# Shaping a Nanobody Interface Against a Cupin Protein

The starting design is a nanobody (VHH) that sits across loops, strand residues and a C-terminal helix of its target, a cupin domain-containing protein from Nocardiaceae. Every structure and binding effect described here is a computed prediction, presumably a reasonable guess, and none has been measured.

Target sequence: MHTISAHQLPIVLQDGEFELRMREEGDMIVNFVKMPAGANFVEPFSHLDGGRCQCPHYGYVLKGRIYTDSEAGRQTYNAGDVFYWAPGHVPGAIDDSEYVDFAPKAEFLELIDGVRKAMGG

Starting nanobody: EVQLLESGGGEVQPGGSLRLSCAASGFTLSLYLVSWYRQAPGKQREWVSHINKNGDTFYAESVKGRFTISRDNAKNTLYLQMSSLRAEDTAVYYCARKRMGSPESSGVWGQGTLVTVKP

This is the structural model for those sequences.
């Protein structure tokens, strides 16, 4: 039995005001994401076929308002919402936002490696 | 003063080619992630391509296989070679220095160059 606090975790991916902190927990990754208003994952997902993440996410919006784009269109999520992001999504932020999500470890680590390569370090 | 200046736009027939240039001044282009965006009439600005500090290149699905981004460090210039052009490629093309995924307002932008693909 333990807790995971975002402020105790190292930033794994940072670009400007965007921050991602993560922890491996069994077969899952726990992610804490901070996104400034207007940020999105279009360019970060440029390494993916189709430009969309195929990794399923379950999460909770801590602050602000975020969205996902998919073949079904755009869906928005407010602070206090629990969400499920099916494969084929691209997230973004409408307002300065923070959220926590849970994703399968192997798929998420591969995704993050590709994002780092797209950023160039 | 940091500046980006696009050139090379014009009219072209479907299936044709154009090469866009973006001259950078006030900073060393190869030390940054630099990008091409475009905005068609009545549409939101969309990401087209970028080249990172390491020289890796990335493309939107709509342009893969048809567009090539490159840079000439000696001339401090970014390029977009466009081929197999289609009517939907008609847009104002912008060069940008912007951190990947960050808001548009956080970037440095050129004034744009118009590309028109005649029907």
């Amino acid at each position: 039995m333990h807790t995971i606090s975002a402020h105790q975790l190292p930033i794994v991916l940072q670009d400007g005001e965007f921050e991602l902190r993560m922890r491996e927990e069994g077969d899952m990754i726990v992610n804490f994401v901070k996104m400034p208003a207007g940020a999105n994952f279009v360019e970060p997902f440029s390494h993916l076929d189709g430009g969309r993440c195929q990794c399923p996410h379950y999460g909770y919006v801590l602050k602000g308002r975020i969205y996902t784009d998919s073949e079904a269109g755009r869906q928005t999520y407010n602070a206090g919402d629990v969400f499920y992001w099916a494969p084929g999504h691209v997230p973004g932020a409408i307002d300065d936002s923070e959220y926590v999500d849970f994703a399968p470890k192997a798929e998420f680590l591969e995704l993050i490696d590709g994002v780092r390569k797209a950023m160039g370090g | 003063e940091v500046q980006l200046l696009e050139s090379g736009g014009g009219e072209v027939q479907p299936g044709g080619s154009l090469r866009l240039s973006c001259a950078a001044s006030g900073f060393t282009l190869s030390l940054y992630l630099v990008s091409w965006y475009r905005q068609a009439p009545g549409k939101q600005r969309e990401w087209v391509s970028h080249i990172n500090k390491n020289g890796d290149t990335f493309y939107a699905e709509s342009v893969k296989g048809r567009f090539t981004i490159s840079r000439d460090n000696a001339k401090n210039t970014l390029y977009l070679q466009m081929s197999s052009l289609r009517a939907e490629d008609t847009a104002v093309y912008y060069c940008a220095r912007k951190r990947m995924g960050s808001p548009e307002s956080s970037g440095v932008w050129g004034q744009g160059t118009l590309v028109t693909v005649k029907p």

Residues are numbered sequentially along each chain, without an antibody numbering scheme, and all mutations are in the binder.

The binder's CDR3 reaches target Asp15 and the loop from Pro36 to Pro44. CDR2 meets the end of the target helix, around Lys117 to Gly120, while Leu33 of CDR1 rests on target Met119. The framework also takes part: binder Tyr37 and Trp47 contact target Glu43, and binder Glu61 hydrogen-bonds to the backbone of target Gly50.

Each design is made from, and compared with, the best one so far, which we call the incumbent.

## 1. Lys98Leu and Gly101Leu

Two CDR3 residues become leucine. Lys98 forms a salt bridge with target Glu43, and the Gly101 backbone hydrogen-bonds to target Asn40 and Glu43. The modeled complex suggests that the pair greatly loosens binding relative to the incumbent. No reliable placement emerges. Losing the charge beside Glu43 may contribute, but the two mutations cannot be separated here.

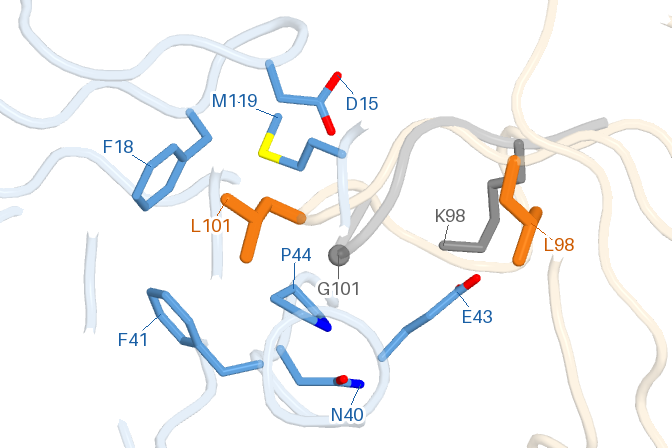
Gly101Leu and Lys98Leu, with old side chains in gray, new ones in orange, and target residues including Asn40 and Glu43 in blue. These views use one predicted model apiece and draw its polar contacts as dashes; a bond that most other predictions lack is treated as absent in the text.

## 2. Lys98His and Met100His

Histidine replaces both Lys98, the partner of target Glu43, and Met100. The methionine lies against target Glu43, Pro44, Ala118 and Met119, and its backbone bonds to Asp15. In simulations of the complex, this variant is predicted to bind far less favorably than the incumbent. Its position is uncertain. Plausibly, a rigid, mostly neutral ring is a poor substitute for one or both flexible chains.

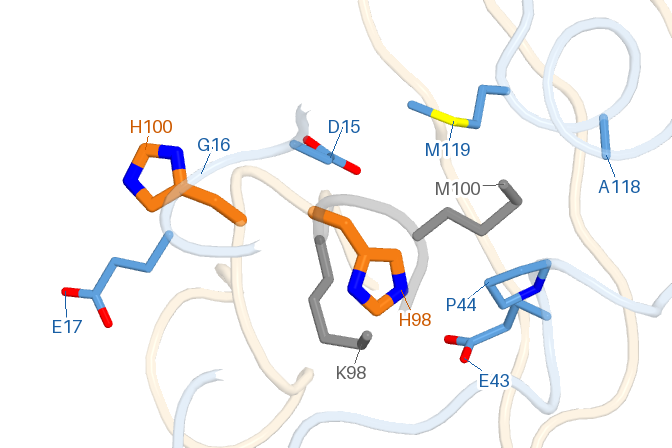
Met100His and Lys98His, laid onto the earlier design's pose, near target Asp15, Glu43, Pro44 and Met119.

## 3. Lys53His

Lys53 in CDR2, which only grazes target Gly120, becomes histidine. Following this mutation, the complex is predicted to be less stable. His53 rests against Gly120 and hydrogen-bonds to its backbone, so the contacts do not explain the loss. An added hydrogen bond does not guarantee a better design.

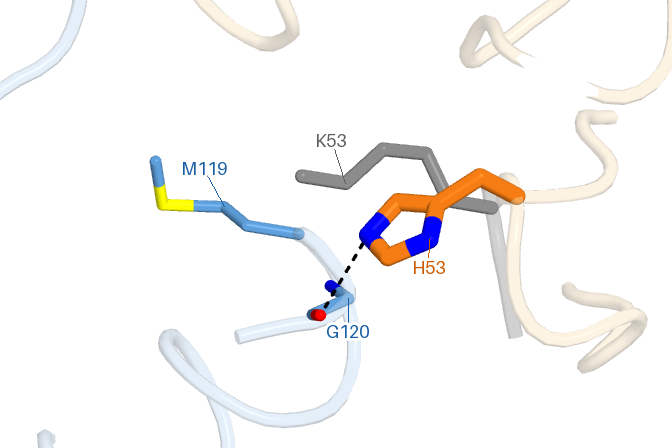
Lys53His beside target Met119 and Gly120.

## 4. Asn54Phe and Pro103Asn

Asn54 touches target Gly120 and bonds to its backbone, while Pro103 lies on target Pro36, Gly38 and Ala39. Against the incumbent, Asn54Phe with Pro103Asn is predicted to leave the nanobody a poorer binder.

Phe54 still touches Gly120 but loses the hydrogen bond, and Asn103 finds no lasting partner. Binder Met100 changes its packing, and the Lys98 salt bridge disappears. Either local loss could be unsettling the wider interface.

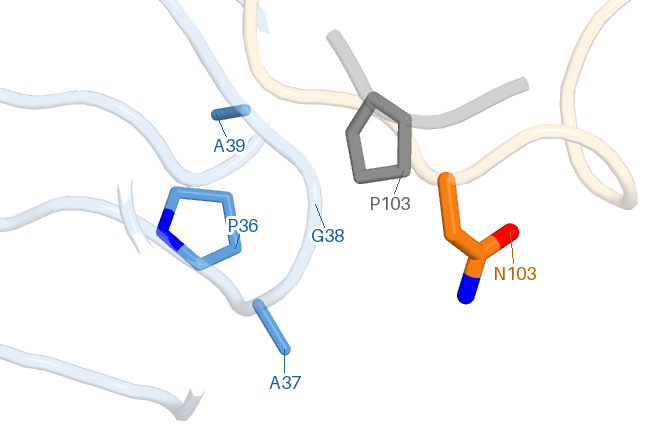
Pro103Asn beside target Pro36, Ala37, Gly38 and Ala39.

## 5. Phe58Trp and Arg99Lys

Phe58 sits against target Ser46, His47 and Ala118. Arg99 contacts target Gly16 and forms a salt bridge with Asp15. For the variant with Trp58 and Lys99, the predicted strength of binding shrinks sharply. There is no dependable arrangement from which to read a cause. Both mutations preserve chemical class, which suggests that size or shape matters at one site at least.

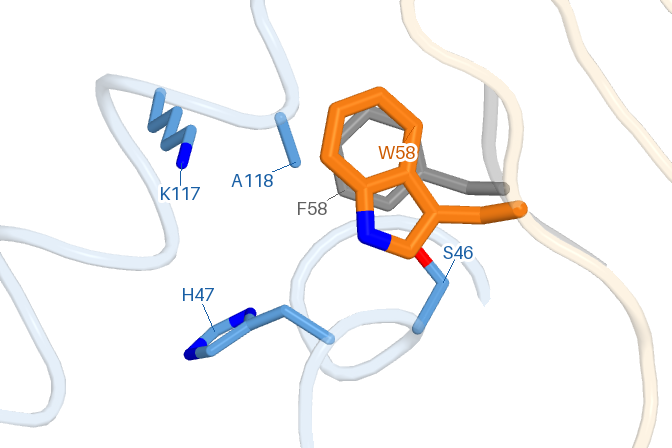
Phe58Trp with target Ser46, His47, Lys117 and Ala118.

## 6. Asn52Tyr and Pro103Val

Asn52 hydrogen-bonds to the backbone of target Lys117 and Ala118 and touches Met119 and Gly120. Pro103 rests on the target loop around Gly38. Versus the incumbent, Asn52Tyr with Pro103Val is expected to bind much worse. The binder cannot be placed with confidence. A small amide suits the exposed backbone at a helix end and tyrosine may not fit, although the proline's removal could also matter.

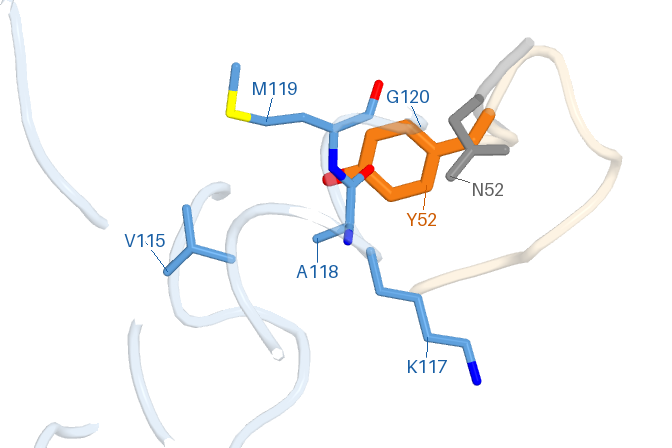
Asn52Tyr, laid onto the earlier design's pose, near target Lys117, Ala118, Met119 and Gly120.

## 7. Met100Glu

Met100, which spans target Glu43 and Pro44 in the loop and Ala118 and Met119 in the helix, becomes glutamate. The modeled complex suggests that this loosens binding. The new contacts are unresolved, but a likely cost is putting a negative charge on a largely nonpolar patch beside the acidic Glu43.

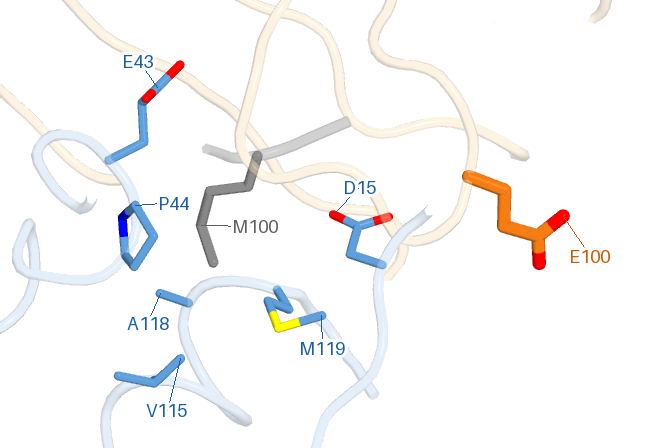
Met100Glu, laid onto the earlier design's pose, among target Glu43, Pro44, Ala118 and Met119.

## 8. Phe58Tyr

Phe58, lying against target Ser46, His47 and Ala118, acquires a hydroxyl group. In simulations, the Phe58Tyr variant is predicted to bind more favorably than the incumbent, so it is carried forward. Tyr58 touches the same residues, leaving the gain unexplained by contacts. Perhaps the hydroxyl suits the partly polar surroundings while the ring keeps its fit.

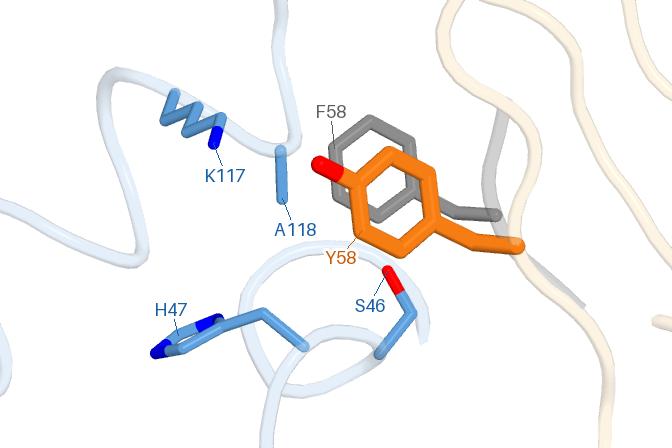
Phe58Tyr with target Ser46, His47, Lys117 and Ala118.

## 9. Arg99His and Ser102Met

In the incumbent, Arg99 lies against target Asp15 in a salt bridge, and Ser102 only brushes target Asp15 and Ala39. Following Arg99His and Ser102Met, the modeled complex is more stable, and both mutations join the incumbent.

His99 stays against Asp15 with a hydrogen bond, and Met102 reaches target Phe18, although binder Met100 loses its backbone bond to Asp15. Added nonpolar contact with a preserved polar one is a plausible explanation, but neither mutation can be credited alone.

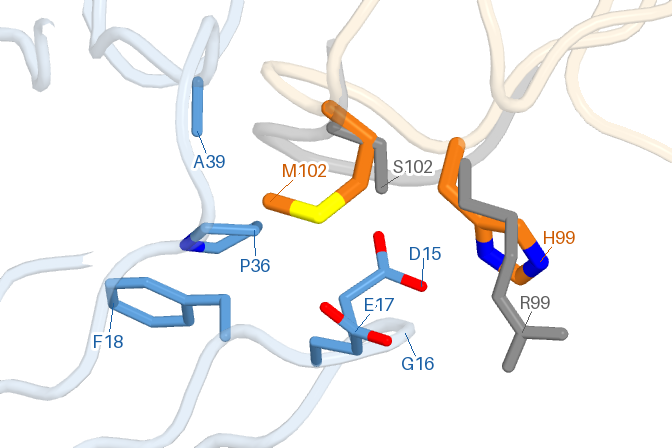
Ser102Met and Arg99His near target Asp15, Phe18, Pro36 and Ala39.

## 10. Lys53Thr and Met100Asn

Lys53 has only glancing contact with target Gly120, whereas Met100 nestles against target Glu43, Pro44, Ala118 and Met119. Against the incumbent, Lys53Thr with Met100Asn is predicted to make a much poorer binder. No clear binding mode appears. Short, polar asparagine probably cannot reproduce methionine's packing, though the threonine may share the blame.

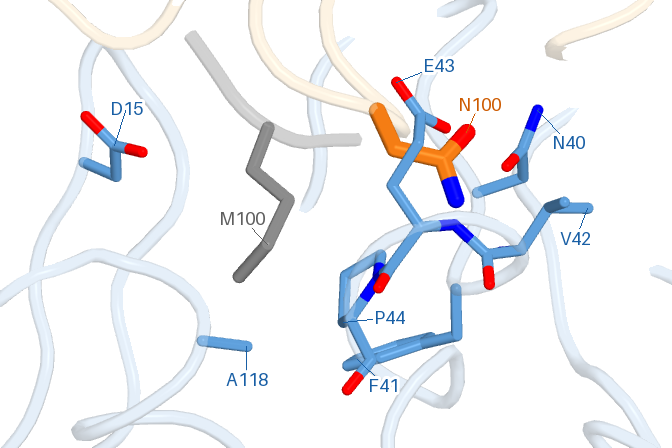
Met100Asn, laid onto the earlier design's pose, near target Asp15, Glu43, Pro44 and Ala118.

## 11. Lys53Thr and Gly101Asp

Threonine again replaces Lys53 at the edge of target Gly120. Aspartate replaces Gly101, whose backbone bonds to target Asn40 and Glu43. For this variant, the computed strength of binding shrinks greatly. The geometry is too uncertain to interpret. A carboxylate near target Asp15 and Glu43 could be repelled, but the effect of Thr53 remains unknown.

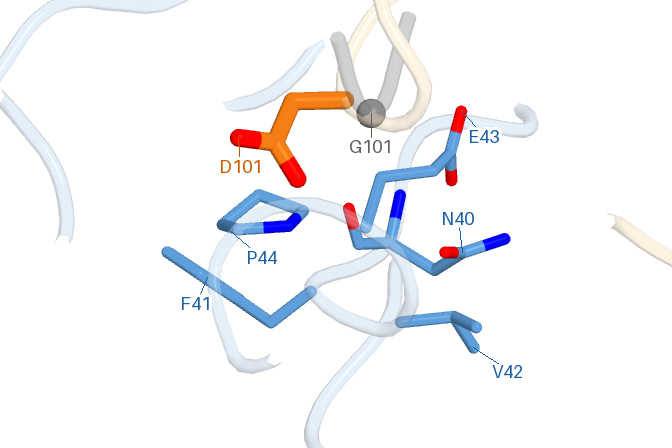
Gly101Asp, laid onto the earlier design's pose, beside target Asn40 through Pro44.

## 12. Gly101Leu

Leucine alone now replaces Gly101, which holds target Asn40 and Glu43 through its backbone. Versus the incumbent, Gly101Leu is predicted to bind about equally well, and it is not kept.

Leu101 retains the Asn40 bond, makes a backbone bond to target Asp15, and contacts Asp15, Phe18, Phe41 and Pro44. Meanwhile, binder Glu61 lets go of target Gly50, and binder Tyr58 leaves target Ser46. Gains and losses may cancel. Since leucine is tolerated here, suspicion in design 1 shifts toward Lys98Leu, although the backgrounds differ.

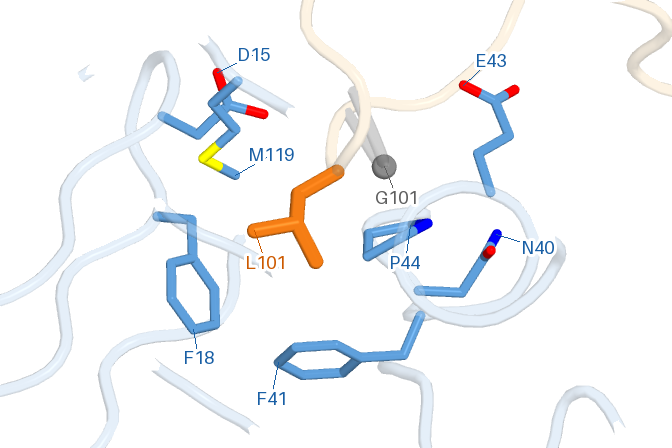
Gly101Leu among target Asp15, Phe18, Asn40, Phe41 and Pro44.

## 13. Lys98His and Gly101Tyr

Histidine replaces Lys98, salt-bridged to target Glu43, and tyrosine replaces Gly101, bonded to target Asn40 and Glu43. The modeled complex suggests that the pair loosens binding.

His98 hydrogen-bonds to Glu43, and Tyr101 contacts target Asp15, Phe18, Phe41, Pro44 and Met119. However, binder Met102 leaves Phe18, and binder Pro103 leaves target Pro36 and Gly38. The lost charge pair, the displaced neighbors or an awkwardly placed hydroxyl could outweigh the new packing.

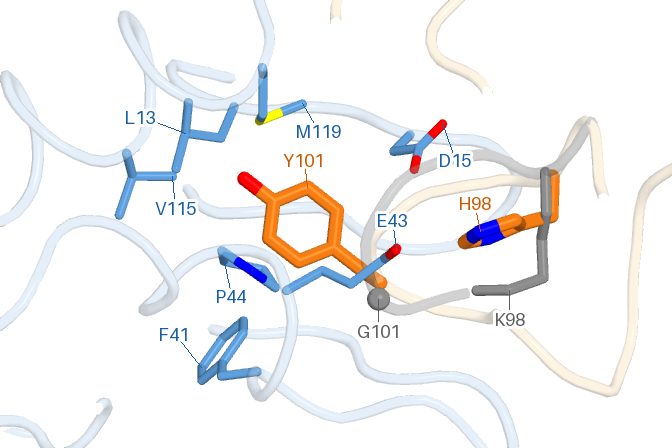
Gly101Tyr and Lys98His near target Asp15, Phe41, Glu43, Pro44 and Met119.

## 14. Lys98Arg

Lys98, paired with target Glu43, becomes arginine and keeps its positive charge. In simulations, this variant is expected to bind far less favorably than the incumbent.

Arg98 merely skims target Gly38 and Glu43. Binder Gly101 loses its bonds to target Asn40 and Glu43, and binder Met100 leaves target Ala118 while regaining its bond to Asp15. The broader guanidinium group probably disturbs the seating of CDR3, so charge alone seems insufficient.

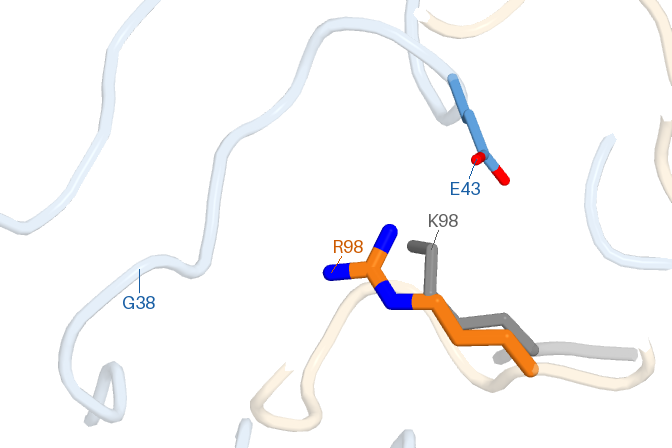
Lys98Arg with target Gly38 and Glu43.

## 15. Leu29Ile and Gly101Phe

Leu29 in CDR1 has no persistent target contact, and Gly101 offers only its backbone to target Asn40 and Glu43. Following Leu29Ile and Gly101Phe, the complex is predicted to be more stable, and this design becomes the incumbent.

Phe101 settles against target Leu13, Phe18, Phe41, Pro44, Val115 and Met119, and it also touches and backbone-bonds to Asp15. Target Glu43 trades its salt bridge with binder Lys98 for hydrogen bonds from binder Trp47 and His50, while binder Met102 leaves Phe18. Filling a hydrophobic pocket is an attractive explanation, although an indirect contribution from Ile29 cannot be excluded.

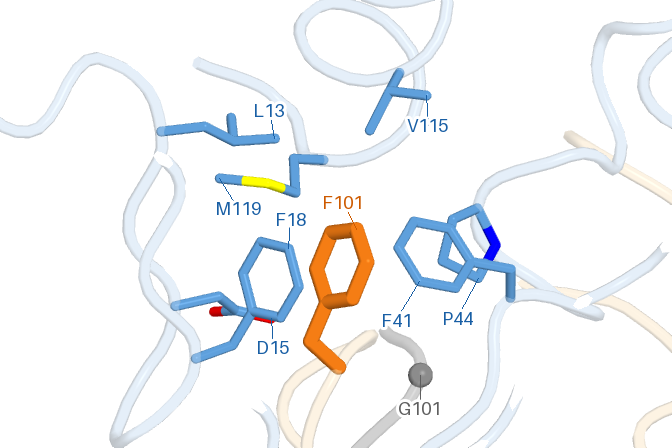
Gly101Phe among target Leu13, Phe18, Phe41, Pro44, Val115 and Met119.

## 16. Ser35Arg and Asp56Glu

Ser35 scarcely reaches target Glu43, and Asp56 has similarly faint contact with target Lys117. Against the incumbent, Ser35Arg with Asp56Glu is predicted to leave the nanobody a far poorer binder.

Glu56 remains marginal. Arg35 forms a salt bridge with Glu43, as does binder Lys98, but binder Trp47 and His50 lose their hydrogen bonds to it. The new charge pairs may displace a better-fitting arrangement, though neither mutation is tested alone.

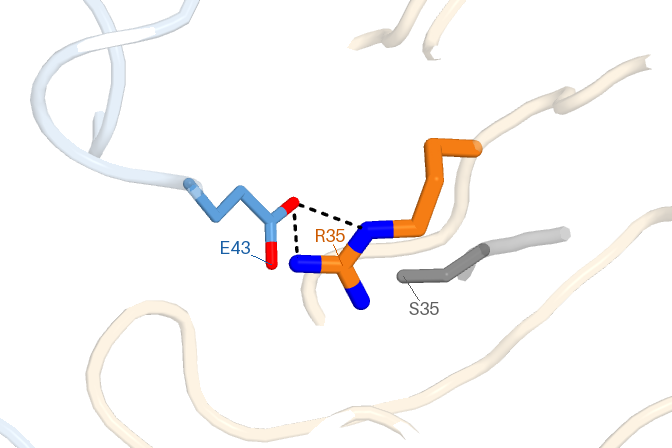
Ser35Arg beside target Glu43.

## 17. Tyr58Trp

Tyr58, resting on target Ser46, His47 and Ala118, becomes tryptophan. For this variant, the expected strength of binding shrinks.

Trp58 exchanges Ser46 for target Lys117. Binder Trp47 and His50 again lose their bonds to target Glu43 as the Lys98 salt bridge returns. The larger ring may nudge the binder out of register, which would also fit design 5.

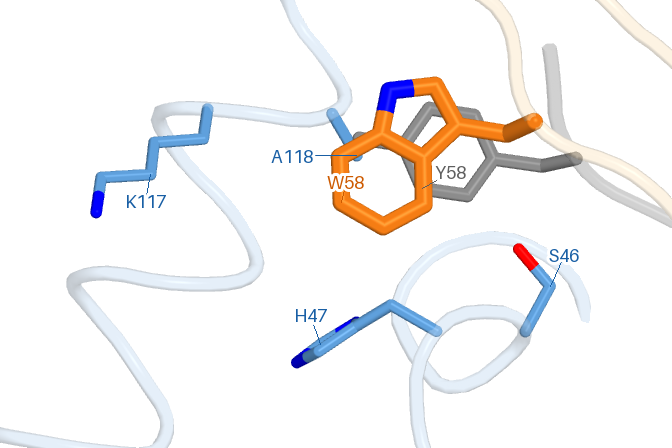
Tyr58Trp with target Ser46, His47, Lys117 and Ala118.

## 18. Lys53Leu and Met100Arg

Lys53 grazes target Gly120, while Met100 bonds to target Asp15 through its backbone and lies against Glu43, Pro44, Ala118 and Met119. Versus the incumbent, Lys53Leu with Met100Arg is computed to bind much worse.

Leu53 makes no lasting contact. Arg100 forms a salt bridge with Glu43 and bonds to the Ala118 backbone, but the nanobody shifts: its Leu33 leaves Met119, and its Trp47 moves off Glu43. Accommodating a long, charged side chain may cost more than its new bonds return, with Leu53's share unknown.

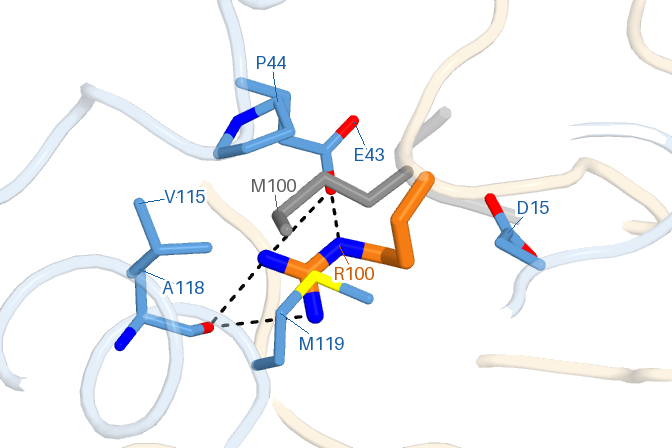
Met100Arg near target Asp15, Glu43, Pro44, Ala118 and Met119.

## 19. Phe101Tyr

Phe101, surrounded by target Leu13, Asp15, Phe18, Phe41, Pro44, Val115 and Met119, acquires a hydroxyl. The modeled complex suggests that Phe101Tyr loosens binding. Tyr101 keeps these neighbors except Met119, and binder Pro103 regains target Ala39. Burying a hydroxyl in a mostly nonpolar pocket is the likely cost. Compare position 58, where the same substitution is favored in different surroundings.

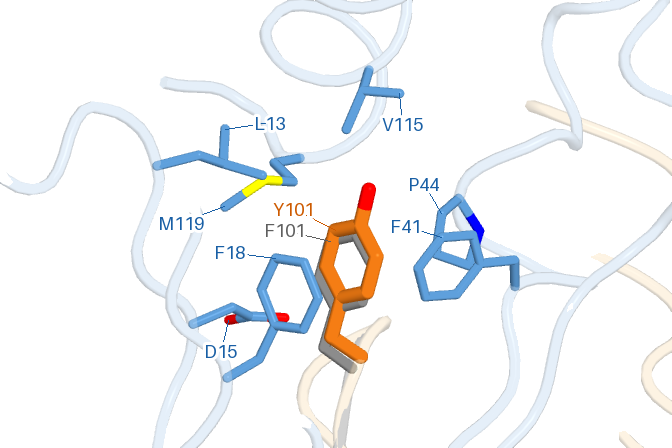
Phe101Tyr among target Leu13, Phe18, Phe41, Val115 and Met119.

## The overall best design

Design 15 is the best, carrying Leu29Ile, Phe58Tyr, Arg99His, Gly101Phe and Ser102Met. It is predicted to bind far better than the starting nanobody, and its interface is modeled with confidence.

Final nanobody: EVQLLESGGGEVQPGGSLRLSCAASGFTISLYLVSWYRQAPGKQREWVSHINKNGDTYYAESVKGRFTISRDNAKNTLYLQMSSLRAEDTAVYYCARKHMFMPESSGVWGQGTLVTVKP

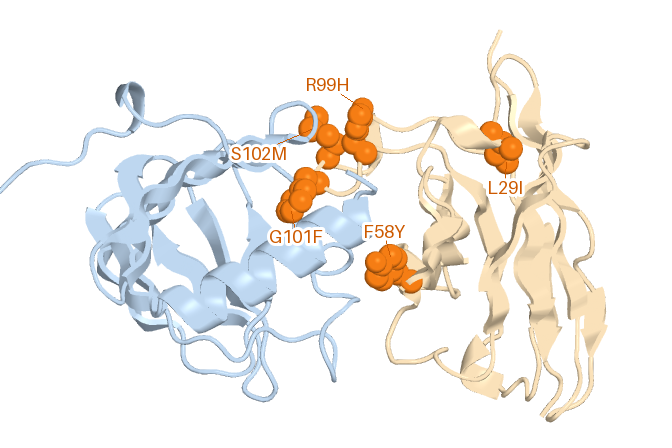
The whole final complex, with the target in pale blue, the binder in pale orange, and side chains that differ from the start as orange spheres.

## What this target wants from a binder

The predictions favor a hydrophobic center in CDR3. Binder Phe101 fills the pocket lined by target Leu13, Phe18, Phe41, Pro44, Val115 and Met119, where it is preferred to tyrosine. Binder Met100 bridges the target's loop and helix, and every design with a polar or charged replacement fares worse. Alongside them, His99 provides a polar partner for target Asp15, Met102 covers target Gly16, Glu17 and Pro36, and Pro103 rests on target Pro36 and Gly38.

Around this center, the predictions favor well-fitted polar groups. Binder Trp47 and His50 hydrogen-bond to target Glu43. The small amides of binder Asn52 and Asn54 hold the backbone at the helix end, and binder Glu61 bonds to the backbone of target Gly50 and Gly51. Binder Leu33 adds nonpolar contact with target Met119, and tyrosine is the preferred ring of those tried at position 58. Binder Lys98 is best retained, even though its salt bridge is absent from the final complex.

The predictions argue against arginine at binder position 98, tryptophan at 58 and histidine at 53. With less certainty, because the mutations come in pairs, they also disfavor bulky rings at 52 and 54, an acid at 101, and extra arginines beside target Glu43, where a new salt bridge comes at the expense of existing contacts.